The target was the FAD assembly factor SdhE from Caulobacter mirabilis.

Target sequence: MDDVRLKKIRLRAWRRGFREADLLLGPFADFYCPKFTTGQLDLLEALMDEADQDIYEWFLGRTPTPPQFDNEIMALLKAFDPSTGAPRLGA

Starting binder sequence: SRREELKREIRRLAARVRRRLARERNDEYRVAGHYLIAVLEFASDPDVSDDSLRYLRDEVRKLIEHDPVLQRSPFVKYYKEALGYIEAQLAAN

Predicted structure:
């Protein structure tokens, strides 16, 4: 198990410098990273390489998600409730 | 051992940070608190390597020295304590 990778992803998610993205990606990583496959971690890391404002605008649906990021990670992110730190109930 | 003692102290610090975080309402300060909890859990992992501890040391140092939001934050004192424990862990053989 690549435990160091998971821990570094968690740190990256909480320290992006854009408050709204931190409060989304931080709890998202806390919840999902222990559950993700290597391929899902690859997709999450690729998303986290993008600009925080872009990620947040895609999440909100204010701008279209680029096709390379319109994947299962974005779907999980859009279904996630950052205020509870879990997927939305009755979504 | 000395490293085991330091990891126990780090876990106690994490508990103190969690208690302070529970009553914090400023979102930027809450982010600082959560980030530090992630650092402390990494630094107190029984299997943490020295390479990982040096990584954490360097990241925490940069934030203390260069992040003005953290510097104004009620969490900066905990970052300084965390840095001290990480450095002590690296110094222990």
């Amino acid at each position: 198990m690549d435990d160091v990778r998971l821990k570094k992803i968690r740190l990256r998610a909480w320290r992006r410098g854009f408050r709204e993205a931190d409060l989304l990606l931080g709890p998202f990583a806390d919840f999902y990273c222990p559950k993700f496959t290597t391929g899902q971690l690859d997709l999450l890391e690729a998303l986290m390489d993008e600009a925080d404002q872009d990620i947040y605008e895609w999440f909100l649906g204010r701008t279209p998600t680029p096709p390379q990021f319109d994947n299962e990670i974005m779907a999980l992110l859009k279904a996630f409730d950052p205020s509870t730190g879990a997927p939305r109930l009755g979504a | 051992s000395r490293r085991e003692e330091l990891k126990r102290e780090i876990r106690r610090l994490a508990a103190r940070v969690r208690r302070r975080l529970a009553r914090e309402r400023n979102d930027e300060y809450r982010v600082a608190g959560h980030y530090l909890i992630a650092v402390l859990e990494f630094a107190s992992d029984p299997d943490v390597s020295d390479d990982s501890l040096r990584y954490l040391r360097d990241e925490v140092r940069k934030l203390i020295e260069h992040d003005p939001v953290l510097q104004r934050s009620p969490f900066v004192k905990y970052y300084k304590e965390a840095l001290g424990y990480i450095e002590a862990q690296l110094a222990a053989n």

Nothing here was measured: all structures and effects on binding are computed predictions.

## Step 1: F42W

With F42W, predicted association with the target improved. On the binder's second helix, F42 had rested against target K7 and L11. The larger tryptophan also reached V4 and K8, probably covering more nonpolar surface, which includes the lysines' hydrocarbon stems. The mutation was kept.

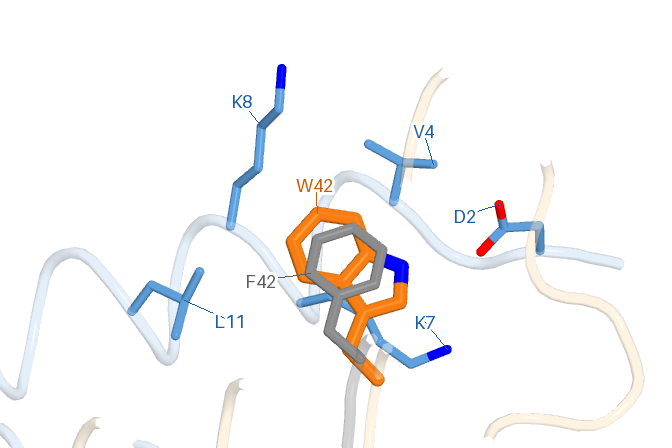
F42W with target V4, K7, K8 and L11, showing the old side chain in gray, the new in orange and target residues in blue. Only one of the repeated predictions is pictured each time, with dashes for its possible hydrogen bonds; the text goes by what most predictions agree on, which may be fewer bonds.

## Step 2: V39W

Next came V39W, which left predicted binding about the same. Valine at this second-helix position only grazed target L11, and tryptophan did no more despite its bulk. V39 stayed.

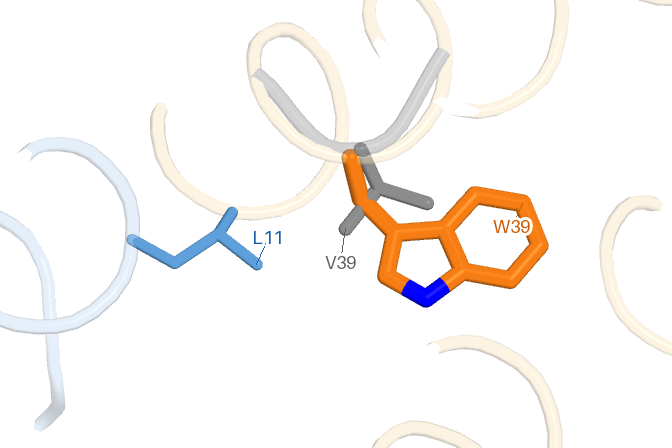
V39W with target L11.

## Step 3: V31I

V31I registered as a predicted gain in affinity. Earlier in the second helix, valine had lain against target D22 and L23. Isoleucine, one carbon larger, held both and extended to R19, suggesting a snugger fit. It joined W42 in the best design so far.

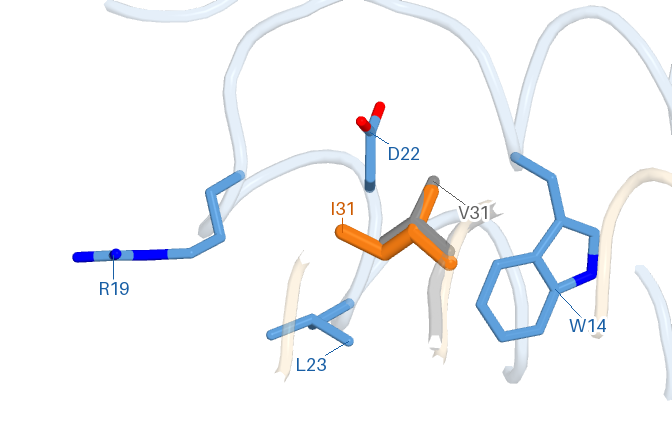
V31I with target W14, R19, D22 and L23.

## Step 4: D27V and E41H

Relative to the best design so far, D27V with E41H sharply lowered predicted affinity. Both lay in the second helix. V27 met target R19 and L23 as aspartate had, but H41 merely brushed K7 and R10, where glutamate had formed a salt bridge with R10. Binder L63 also left target R15. The lost bridge was a plausible cause, though the mutations were not separated. Neither was kept.

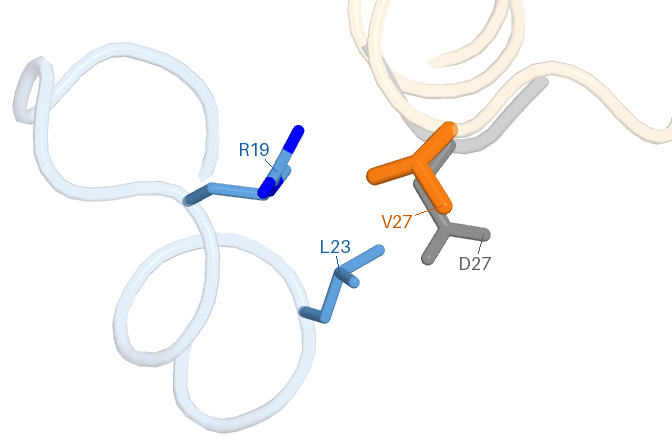
D27V with target R19 and L23.

## Step 5: D45R

The D45R variant was predicted to be less able to bind. In the loop after the second helix, aspartate had paired with target K7, despite lying near the acidic D3. Arginine still touched K7, but set positive charge against positive, probably turning attraction into repulsion. D45 was retained.

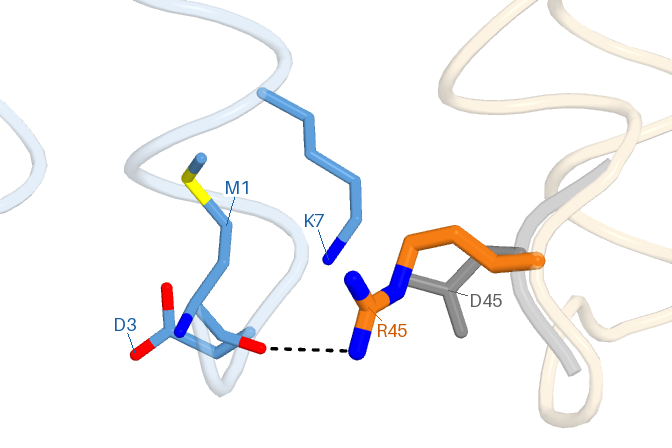
D45R with target M1, D3 and K7.

## Step 6: L56G and L63A

With L56G and L63A, modelled association deteriorated greatly. In the third helix, position 56 lost its faint contact with target L11, and position 63 went from resting on R15 to skimming it. Binder W42 also lost target V4 and K8, although S52 and V39 gained contacts. Removing both leucines may have loosened the support behind the binding helix, and the pair was dropped.

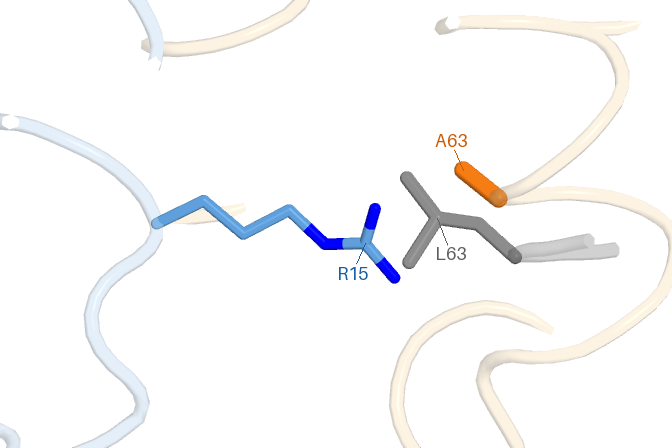
L63A with target R15.

## Step 7: E41D and L56W

The next pair, E41D and L56W, badly hurt predicted binding. No reliable bound arrangement emerged, so new contacts could not be read. The shorter aspartate may have fallen short of target R10, or tryptophan may have crowded a site where leucine just reached L11. Both were discarded.

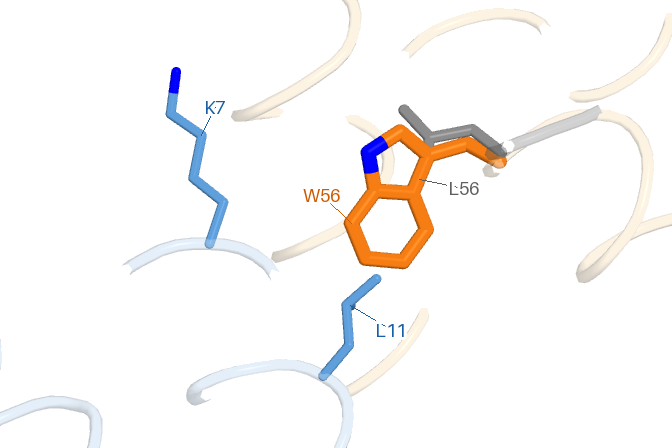
L56W, laid onto the earlier design's pose, with target K7 and L11.

## Step 8: A38N and V39Y

A38N with V39Y scored as a predicted gain. In the middle of the second helix, alanine had simply leaned on target R10. Asparagine, whose amide both donates and accepts hydrogen bonds, bonded to R10 and D30. Y39, like valine, hardly met L11, and binder R18 was no longer near the like-charged target R10. The hydrogen bonds offered a likely explanation, but neither mutation was tested alone. Both were carried forward.

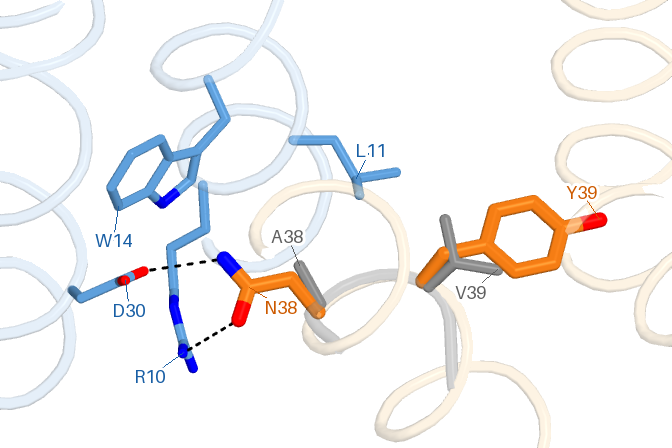
A38N and V39Y with target R10, L11, W14 and D30.

## Step 9: A32S

Against the best design so far, A32S held predicted affinity near baseline. This second-helix alanine had only a glancing contact with target R15, and serine made no lasting one, so little seemed to be at stake. A32 remained.

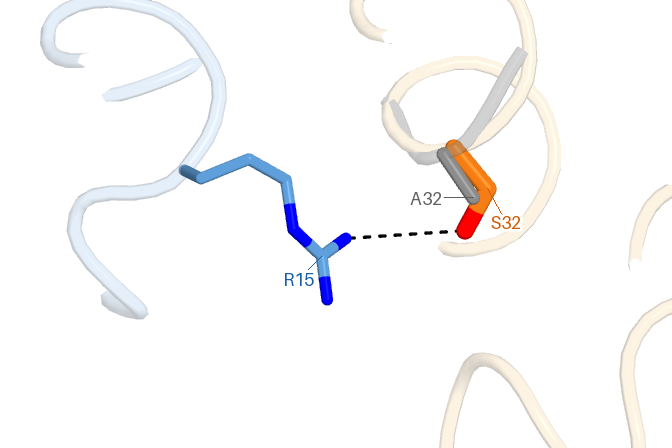
A32S with target R15.

## Step 10: W42E

The W42E variant was expected to bind far less well, and it yielded no trustworthy model of the complex. Glutamate might have seemed a match for target K7 and K8, but the result suggested that the ring's broad coverage of those lysines, V4 and L11 mattered more than opposite charge. W42 stayed.

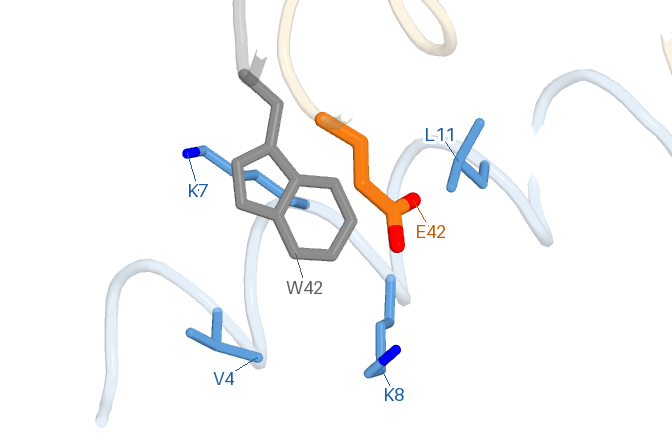
W42E with target V4, K7, K8 and L11.

## Step 11: Y35G

With Y35G, predicted association fell steeply. From the centre of the second helix, tyrosine had nestled against target L11, W14 and R15. Glycine retained only a trace of contact with L11, and binder Y39 settling against that leucine did not compensate. Glycine probably left a gap and may also have weakened the helix. It was rejected.

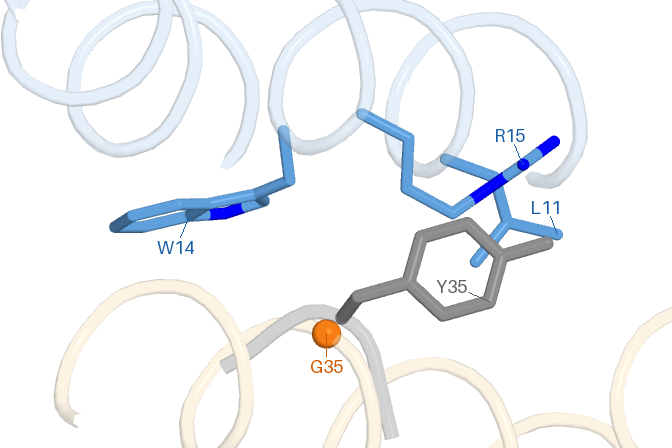
Y35G with target L11, W14 and R15.

## Step 12: D67E

D67E followed, and made little difference to predicted binding. In the loop after the third helix, either acid formed a salt bridge with target R15. The longer glutamate also lay against that arginine, but charge appeared to matter more than length. D67 was left in place.

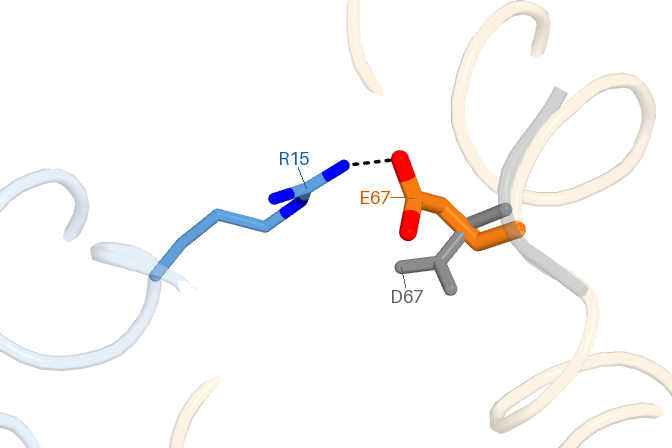
D67E with target R15.

## Step 13: N38K

N38K registered as a large predicted loss. Lysine gained a salt bridge with target D30, but gave up asparagine's hydrogen bonds and brought positive charge beside R10. The bridge from binder E41 to R10 also vanished. A neutral amide seemed better suited to sitting between opposite charges, and N38 was retained.

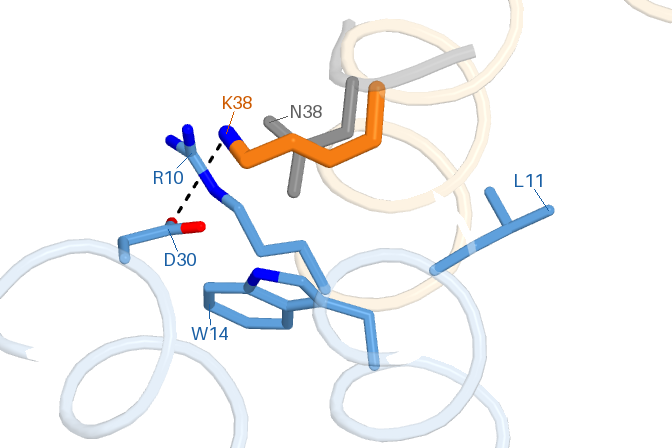
N38K with target R10, L11, W14 and D30.

## Step 14: D27W and W42D

Compared with the best design so far, D27W with W42D greatly lowered predicted affinity. The binder could not be placed with confidence, leaving unknown how W27 would treat aspartate's target neighbours, R19 and L23. An acid at position 42 again removed the ring, which by analogy with W42E may have sufficed for the loss. Neither mutation was adopted.

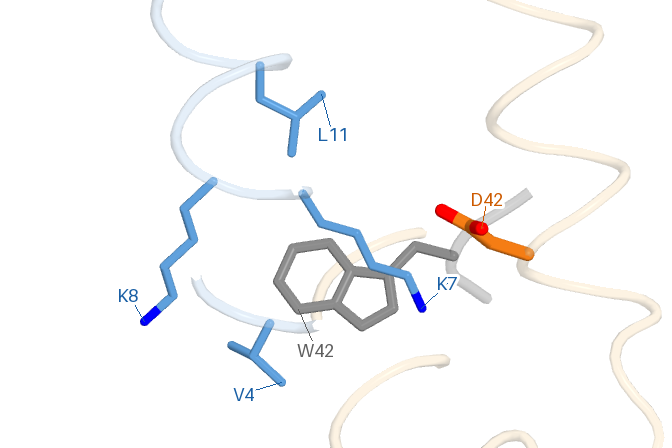
W42D with target V4, K7, K8 and L11.

## Step 15: Y39F and E41R

The variant carrying Y39F and E41R was predicted to be a weaker binder. Phenylalanine remained as marginal to target L11 as tyrosine had been. Arginine replaced the salt bridge to target R10 with a meeting of like charges, the likelier source of the loss, though it was not isolated. The pair was set aside.

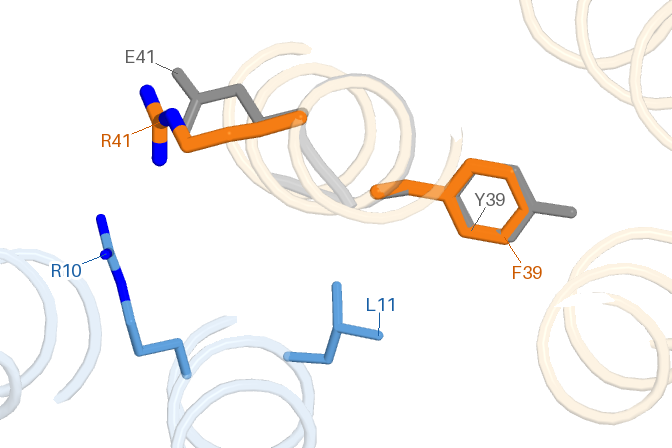
E41R and Y39F with target R10 and L11.

## Step 16: I31S and H34R

With I31S and H34R, computed association worsened greatly. Isoleucine had by then spanned target W14, R19, D22 and L23, whereas serine reached only D22. On the next helical turn, R34 preserved histidine's contact with W14 and formed a salt bridge with D30, while binder D27 gained one with R19. However, binder N38 and E41 both lost their bonds to target R10. The new charge pairs apparently could not offset the combined losses, and both mutations were dropped.

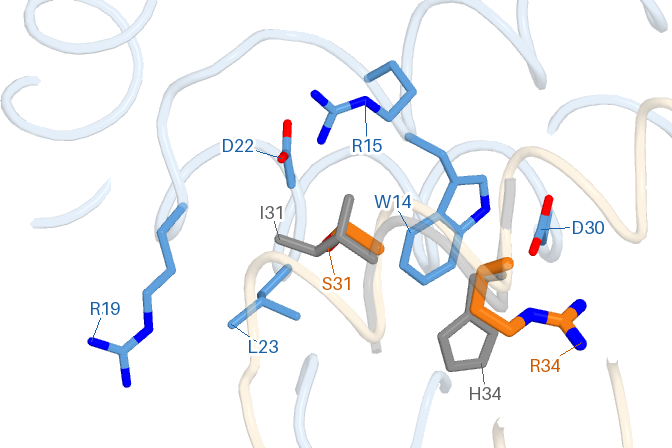
I31S and H34R with target W14, R15, R19, D22, L23 and D30.

## Step 17: I31D

Then came I31D, which severely hurt predicted binding and gave no dependable bound structure. Placing a carboxylate against target W14 and L23, close to the acidic D22, was probably costly even with R19 nearby. I31 stayed.

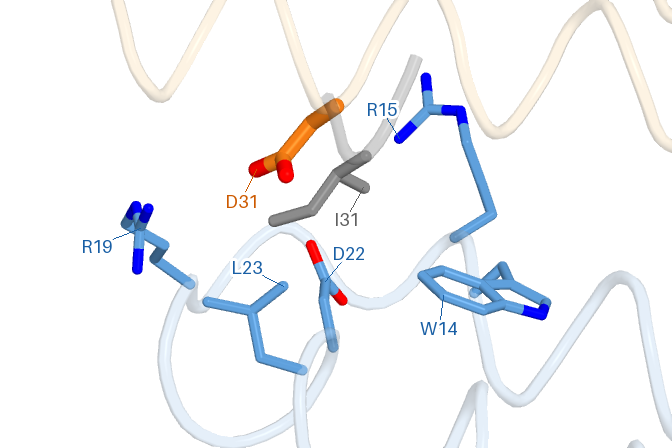
I31D with target W14, R15, R19, D22 and L23.

## Step 18: W42F

W42F emerged as a large predicted loss. The original phenylalanine again touched target K7 and L11 without reaching V4 or K8. Binder D67 lost its salt bridge with target R15, while D27 gained one with R19. The extent of the ring, beyond aromatic character alone, appeared to matter, and W42 was kept.

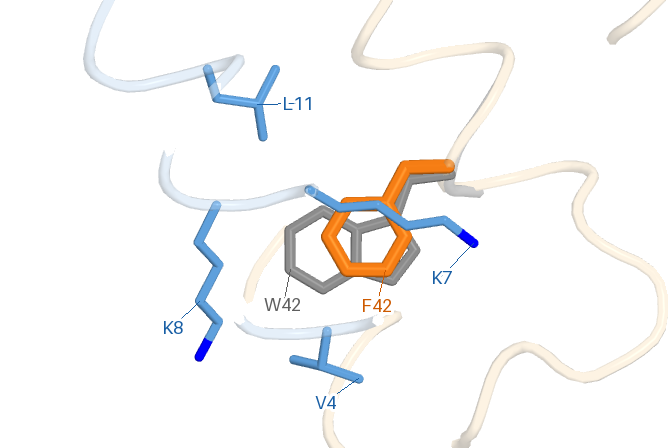
W42F with target V4, K7, K8 and L11.

## The final design

The best design overall came from step 8 and carried V31I, A38N, V39Y and F42W. It was predicted to bind far better than the starting design, with a confidently modelled interface.

Final binder sequence: SRREELKREIRRLAARVRRRLARERNDEYRIAGHYLINYLEWASDPDVSDDSLRYLRDEVRKLIEHDPVLQRSPFVKYYKEALGYIEAQLAAN

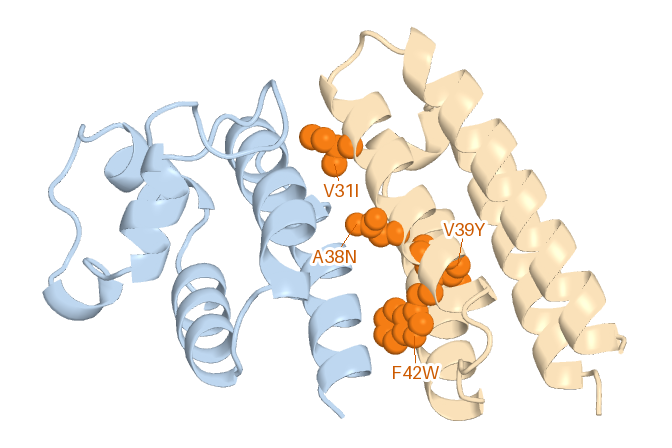
The final complex, with the target pale blue, the binder pale orange and side chains that differ from the start as orange spheres.

The predictions favored a second helix that covered the target's nonpolar surfaces: tryptophan at binder position 42 over V4, K7, K8 and L11, tyrosine at 35 against L11, W14 and R15, and isoleucine at 31 among W14, R19, D22 and L23. They also favored asparagine at 38, linking target R10 and D30, and acids facing the target's basic residues: glutamate at 41 for R10, aspartate at 45 for K7, and either acid at 67 for R15. The evidence for position 41 came only from paired mutations. Binder positions 32 and 39 seemed more tolerant.

The changes to avoid, by these predictions, were shrinking the side chains at binder positions 31, 35 or 42, putting acids at 31 or 42, placing positive charge at 38, 41 or 45, and stripping the leucines from 56 and 63 together.